The target is a sterol-binding domain protein from Caldivirga.

Target sequence: MDLRYLSMSTSNDPYALIEAKVKEAEKLLSNVKGVKVFQFKGNDYEPFYVMVNNGSLTINKGIHSNPTLTIQVSGDVLAKLLNGQMDPVQAYLSGLIRLSGDLMEAMTLVSLITH

Starting minibinder: MSELRKVLREIIEKLKKILEEKEAEELLESLLRLFLEIAERYKGSEDEKLSRLGKEFEIQLKILVKKSPKISYEYYKGYARFMIEIFEKYLEEN

Predicted structure:
């Protein structure tokens, strides 16, 4: 078995999936003003956060000291959301996504994690 | 009741009425009109929370316009439902 395939398999973590979406998300969020911090946490991946700074998005490993919105979601659920295999509204209503912090920012979150 | 809370309740009621519409074009048109109304009415408000709400709706209006050629009726309907849930939870917590 080629070890390169094993390495590629591990790159499907939520951080890598979000990173792949960032460039498309920047096009959608080009008019976002100010700084927003979306903290992702789950039991099955290293926490990371997406920072939106006047339309520019960066992804950083770790826990931010003062996130705008914290999203608690498993890596499996997040991957399904990013791949269009799960409805974010149903996931939220089912308790698979838990949000805390500034709930008005969840409108932008939906744009980040869908399609 | 604060002015923000009053405005959010009005938005929720309008979103519920929008969800009663049967045609995809009517649903999209109603959402665009609502987003524009809230954005234009509040983005310049001296009330910091209302100004933020208006600016957020302006962002969402621009996103919706960019996505409209590619997104389905079920997406618009889901988005409206999501906004209702988030605003209702905000009102419960604040």
């Amino acid at each position: 078995m080629d070890l390169r395939y094993l390495s590629m398999s591990t790159s499907n973590d939520p951080y890598a999936l979000i990173e792949a979406k960032v460039k498309e998300a920047e096009k959608l969020l080009s008019n976002v003003k100010g700084v927003k911090v979306f903290q992702f946490k789950g039991n099955d991946y290293e926490p990371f956060y997406v920072m939106v700074n006047n339309g520019s998005l960066t992804i950083n490993k770790g826990i931010h000291s003062n996130p705008t919105l914290t999203i608690q979601v498993s890596g499996d659920v997040l991957a399904k959301l990013l791949n269009g295999q799960m409805d974010p509204v149903q996931a939220y209503l089912s308790g698979l996504i838990r949000l805390s912090g500034d709930l008005m920012e969840a409108m932008t979150l939906v744009s980040l994690i869908t399609h | 009741m604060s002015e923000l809370r009053k405005v959010l309740r009005e938005i929720i009621e309008k979103l519920k009425k929008i969800l009663e519409e049967k045609e995809a074009e009517e649903l999209l048109e109603s959402l665009l009109r609502l987003f524009l109304e809230i954005a234009e009415r509040y983005k310049g408000s001296e009330d910091e929370k209302l100004s933020r709400l208006g600016k957020e709706f302006e962002i969402q209006l621009k996103i919706l316009v960019k996505k409209s050629p590619k997104i389905s009726y079920e997406y618009y309907k889901g988005y409206a439902r999501f906004m209702i849930e988030i605003f209702e939870k905000y009102l419960e917590e604040n």

All structures and binding effects described here are computed, not measured.

Q: In the binder's third helix, Glu56 pairs with target Lys36 but lies near target Glu105, while Gln60 rests on target Met107; both hydrogen-bond to target Thr108. What does Glu56Lys/Gln60Ala do?

A: Predicted affinity rises sharply, and this variant becomes the reference, the design on which further replacements are made. Lys56 forms a salt bridge with target Glu105 and lies against Met107, which binder Ala60 only grazes. Turning repulsion into attraction probably helps, though neither replacement is tested alone.

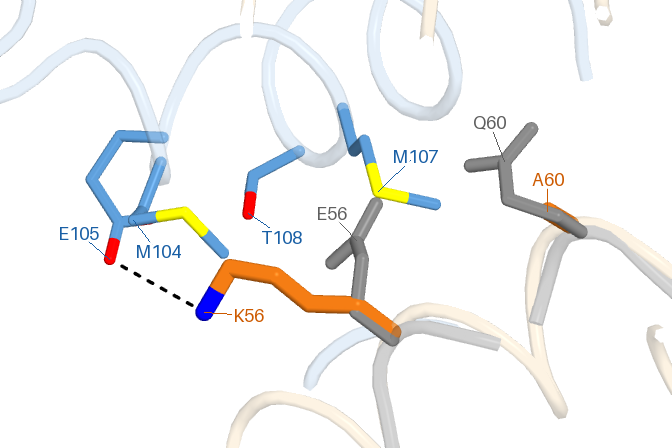
Glu56Lys/Gln60Ala near target Glu105 and Met107, with the old binder overlaid on the new pose, old side chains gray, new ones orange and target residues blue. The close-ups each come from a single predicted structure, whose polar contacts are dashed; the description keeps to bonds found in a majority of the models.

Q: What about Lys56Asn/Tyr79Leu, which replaces that lysine and a fourth-helix tyrosine touching target Val89 and Val110?

A: Predicted affinity falls. Asn56 hydrogen-bonds to target Glu105 and the Met104 backbone, and Leu79 hardly reaches the valines. The lost charge pair and thinner packing could both contribute.

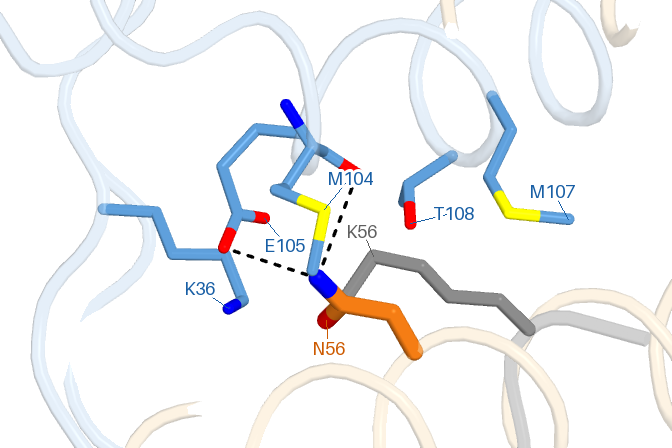
Lys56Asn beside target Met104 and Glu105.

Q: In the fourth helix, Gly78 skims target Val89, Gln90 and Leu93, and Tyr90 leans on target Met104. How does Gly78Ser/Tyr90Trp fare?

A: It is expected to be a stronger binder and becomes the reference. Ser78 hydrogen-bonds to target Gln90, while Trp90 stays on target Met104. The added bond or the broader ring may explain the gain.

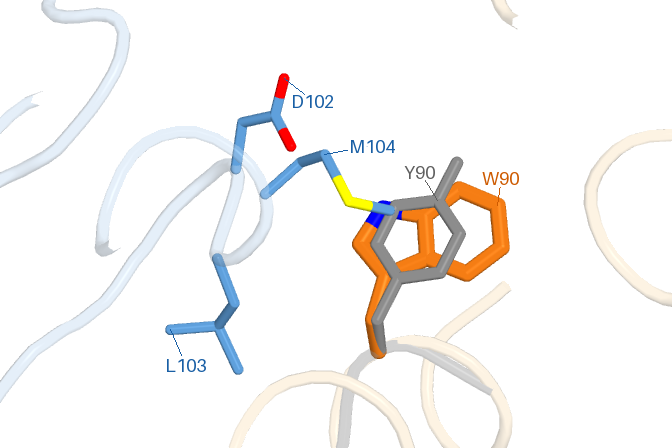
Tyr90Trp near target Leu103 and Met104.

Q: Lys56 pairs with target Glu105, and Lys67, further along the third helix, bonds to the target's Thr114 backbone and touches His115. What follows from Lys56Trp/Lys67Asn?

A: Predicted affinity decreases steeply. Trp56 lies on target Met107 and bonds to its backbone, but Asn67 finds no lasting partner. The ring apparently cannot make up for the two lysines' polar contacts.

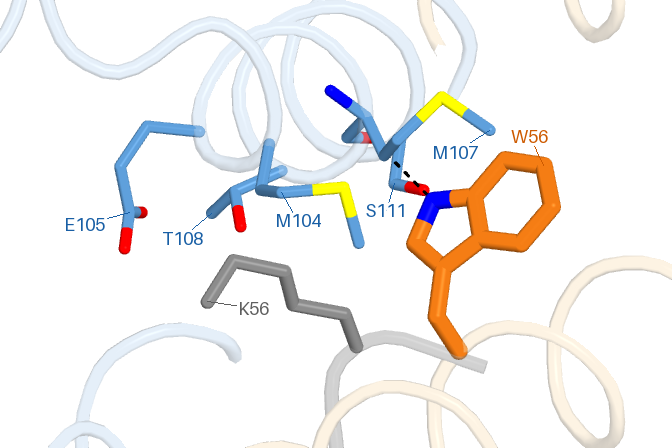
Lys56Trp beside target Glu105 and Met107.

Q: Arg52, in the third helix, sits near the like-charged target Lys36, and Phe82, in the fourth, nestles among target Val89, Tyr92, Ala106 and Val110. What does Arg52Lys/Phe82Asn do?

A: It is predicted to be very harmful, and no reliable bound arrangement emerges. Since Lys52 keeps its charge, the likelier cause is putting a small polar amide into a hydrophobic patch.

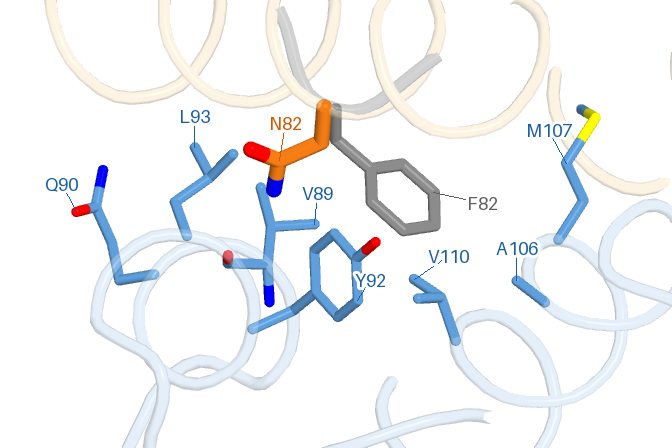
Phe82Asn overlaid on the earlier pose, among target Val89, Tyr92, Ala106 and Val110.

Q: First-helix Leu8 touches target Met104, and fourth-helix Ile86 touches target Tyr92 and Ala106. How does Leu8Met/Ile86Asp compare?

A: A much weaker binder is expected, and its placement is uncertain. Methionine is a mild substitute for leucine, so burying aspartate's charge is the main suspect.

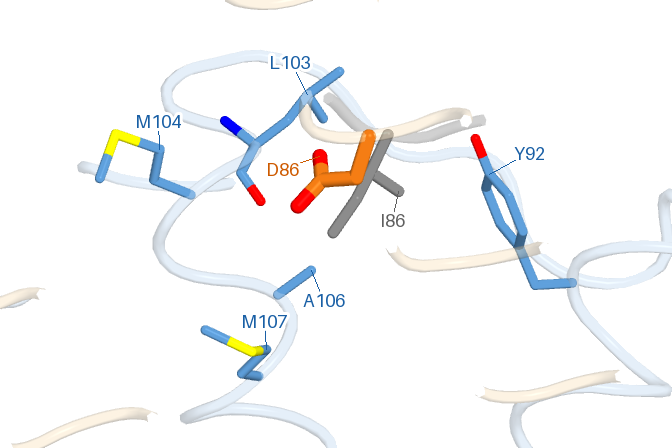
Ile86Asp near target Tyr92, Leu103 and Ala106.

Q: What of Lys67Thr/Ile86Met, which alters the contacts with target Thr114 and His115, and with target Tyr92 and Ala106?

A: Predicted affinity falls a long way. Met86 keeps its neighbours and adds target Leu103, whereas Thr67 has no stable contact. Losing the lysine's reach may be responsible, although methionine could also fit less well.

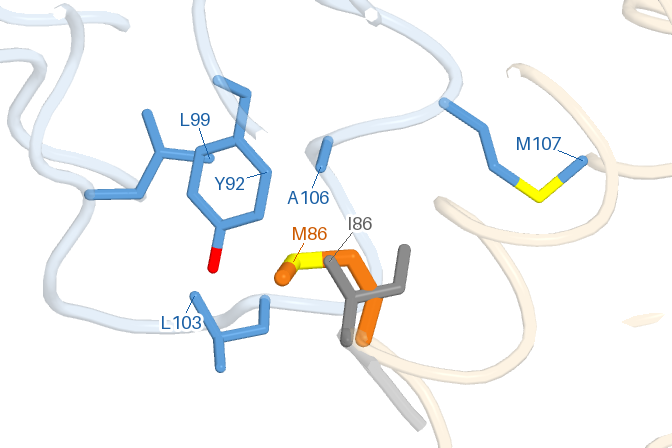
Ile86Met among target Tyr92, Leu103 and Ala106.

Q: Lys67Val/Glu85His changes the same lysine and a fourth-helix glutamate lying against target Tyr92. What happens?

A: This pair is predicted to be very harmful. His85 stays on target Tyr92 and adds a hydrogen bond, but Val67 only brushes target His115. Every shorter residue tried at binder position 67 loses the backbone bond, suggesting that it matters.

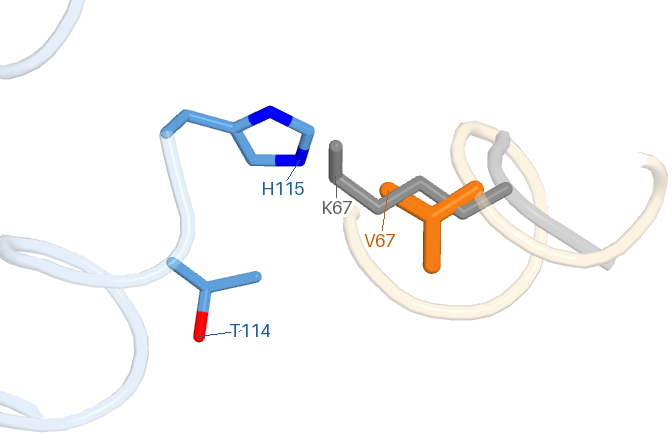
Lys67Val near target Thr114 and His115.

Q: On the fourth helix, Tyr75 covers target Asp87 and Val89, and Ser78 bonds to target Gln90. What is the effect of Tyr75Ala/Ser78Ala?

A: Predicted affinity is about unchanged, and the reference stays. Both alanines make only glancing contacts, so the ring and hydroxyl seem dispensable. This hints that Trp90 mattered more than Ser78 in the earlier gain.

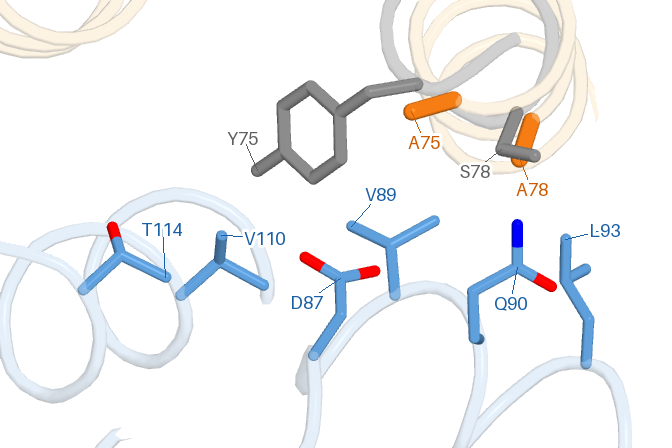
Tyr75Ala/Ser78Ala facing target Asp87, Val89 and Gln90.

Q: In the same helix, Met83 scarcely reaches target Met107, and Glu85 rests on target Tyr92. How does Met83Leu/Glu85Asp fare?

A: Predicted affinity increases, making this the new reference. Leu83 settles against target Met107, and Asp85 adds a hydrogen bond while staying on target Tyr92. Either closer packing or the new bond could account for it.

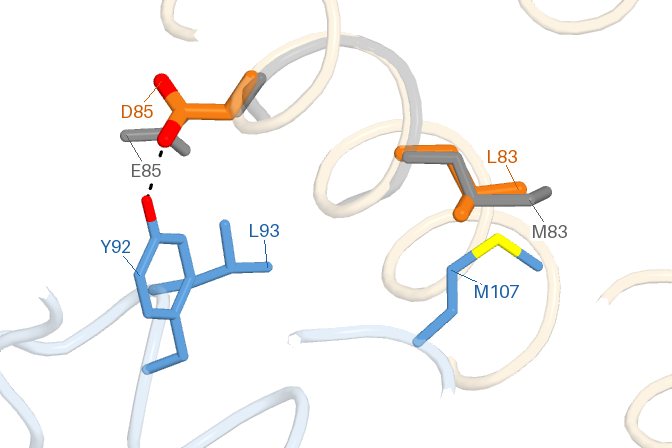
Met83Leu/Glu85Asp beside target Tyr92 and Met107.

Q: Third-helix Leu53 grazes target Met104, while Ile86 sits against target Tyr92 and Ala106. What does Leu53Gly/Ile86Lys bring?

A: Predicted affinity decreases greatly, leaving no trustworthy model of the complex. As with aspartate, a charge at binder position 86 probably suits the nonpolar surface poorly. Glycine may also loosen the third helix.

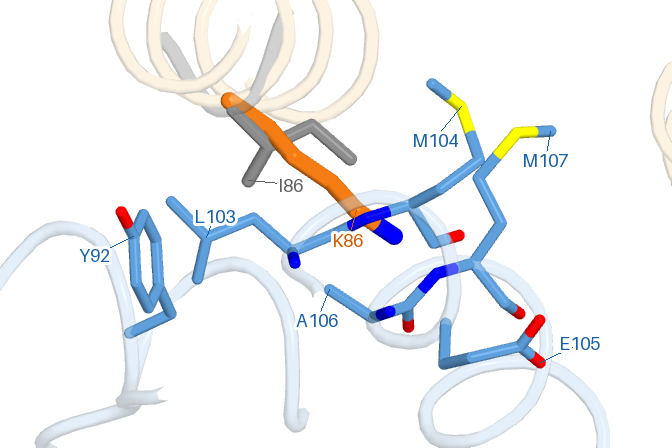
Ile86Lys overlaid on the earlier pose, near target Tyr92 and Ala106.

Q: Third-helix Ile63 touches target Ser111 and His115, and Asp85 bonds to target Tyr92. What about Ile63Lys/Asp85Phe?

A: The variant is expected to be a weaker binder. Lys63 bonds to the target backbone at Ser111 and Thr114, but binder Lys67 loses its own bond there. Target Tyr92 touches Phe85 yet loses its bonds to binder positions 85 and 89. The new contacts seem not to repay those lost.

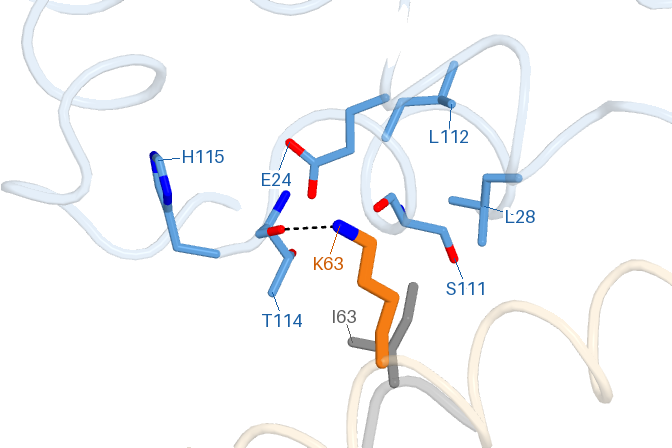
Ile63Lys near target Leu28, Ser111 and Thr114.

Q: Third-helix Phe57 lies on target Met107, which Phe82 also touches along with target Val89, Tyr92, Ala106 and Val110. What does Phe57Met/Phe82Val do?

A: Predicted affinity falls sharply. The binder shifts, with Met57 still on target Met107 but Val82 retaining only target Val89. Binder position 82 probably needs bulk as well as hydrophobicity.

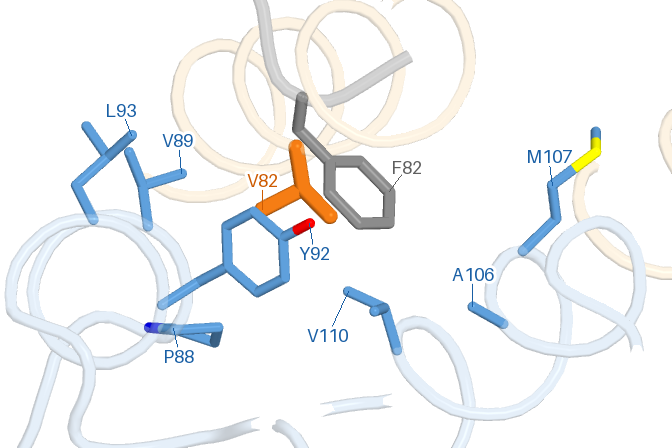
Phe82Val among target Val89, Tyr92, Met107 and Val110.

Q: How does Tyr75Ala/Ser78Asp fare, replacing the ring on target Asp87 and Val89 and the serine bonded to target Gln90?

A: It is predicted to be harmless but no real gain, so the reference is kept. Ala75 has no persistent contact, and Asp78 meets target Leu93. This part of the binder again appears to tolerate small side chains.

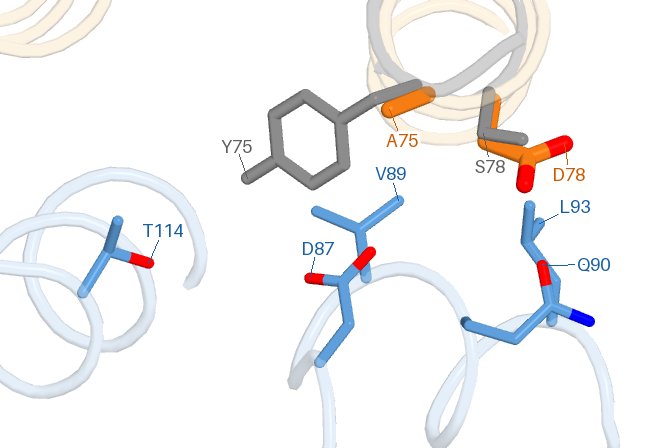
Tyr75Ala/Ser78Asp near target Asp87, Gln90 and Leu93.

Q: With Phe57 on target Met107 and Asp85 bonded to target Tyr92, what comes of Phe57Trp/Asp85Met?

A: A far weaker binder is expected. Trp57 still meets target Met107, and Met85 spreads over target Val89, Tyr92 and Leu93 without the hydrogen bond. The binder changes position, perhaps pushed by the larger side chains.

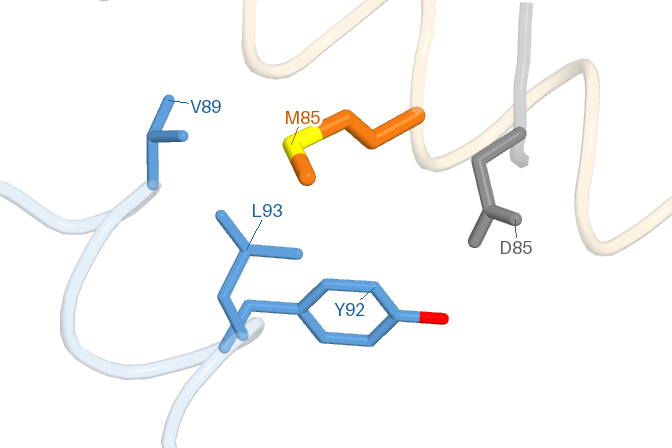
Asp85Met beside target Val89, Tyr92 and Leu93.

Q: Lys56 contacts target Glu105 and Met107, and Ser78 bonds to target Gln90. What is the result of Lys56Phe/Ser78Met?

A: Predicted affinity decreases sharply. Phe56 keeps only target Met107, while Met78 lies across target Val89, Gln90 and Leu93. The missing salt bridge is a plausible cause, shared with the asparagine and tryptophan variants at binder position 56.

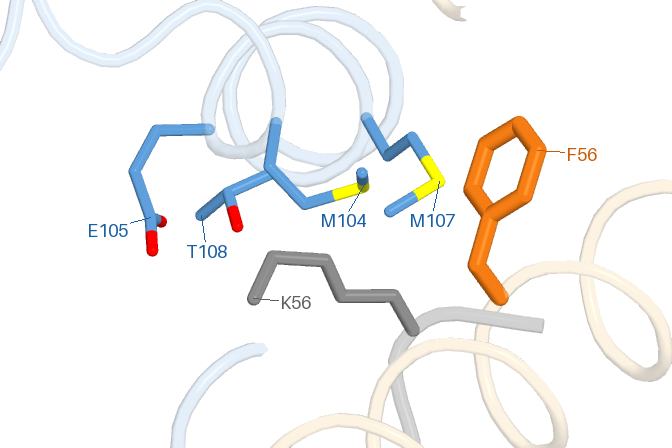
Lys56Phe near target Glu105 and Met107.

Q: Tyr75 rests on target Asp87 and Val89, and Leu83 on target Met107. How does Tyr75Arg/Leu83Phe compare?

A: It is predicted to be very harmful. Arg75 gains a salt bridge to target Asp87 and Phe83 stays on target Met107, but binder Lys67 loses its backbone bond and Ile63 leaves target His115. Crowding by Phe83 is possible, though the local contacts do not explain so large a loss.

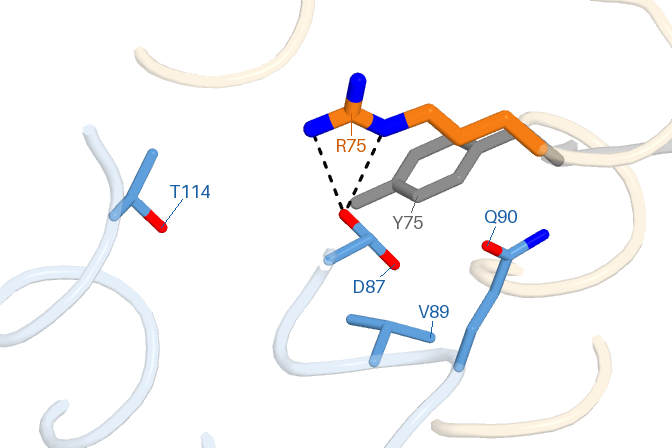
Tyr75Arg beside target Asp87 and Val89.

The best design overall carries Glu56Lys/Gln60Ala/Gly78Ser/Met83Leu/Glu85Asp/Tyr90Trp. Its interface is modelled with confidence, and it is expected to be a much stronger binder than the start.

Final sequence: MSELRKVLREIIEKLKKILEEKEAEELLESLLRLFLEIAERYKGSEDEKLSRLGKKFEIALKILVKKSPKISYEYYKSYARFLIDIFEKWLEEN

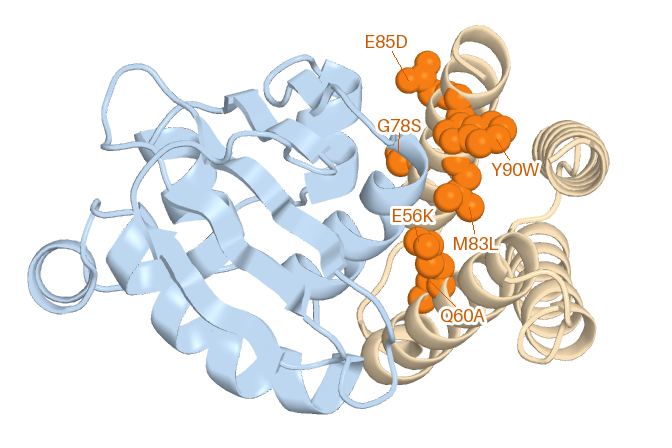
The final complex, with the target pale blue, the binder pale orange and side chains that differ from the start as orange spheres.

The predictions favor a hydrophobic core on the binder's fourth helix: a large ring at 82 and an uncharged, branched side chain at 86, facing the target patch around Tyr92 and Ala106. Binder Phe57, Leu83 and Phe87 surround target Met107, and binder Trp90 covers target Met104. Around this core, they favor Lys56 opposite target Glu105, a long hydrogen-bond donor at 67 for the target's Thr114 backbone, and Asp85 bonded to target Tyr92. Binder positions 75 and 78 can be small.

Because the replacements come in pairs, these preferences are inferences. The predictions argue against a charge at binder position 86, a smaller residue at 82, removal of Lys56 or Lys67, and extra bulk at 57, 83 or 85, even when it brings new contacts.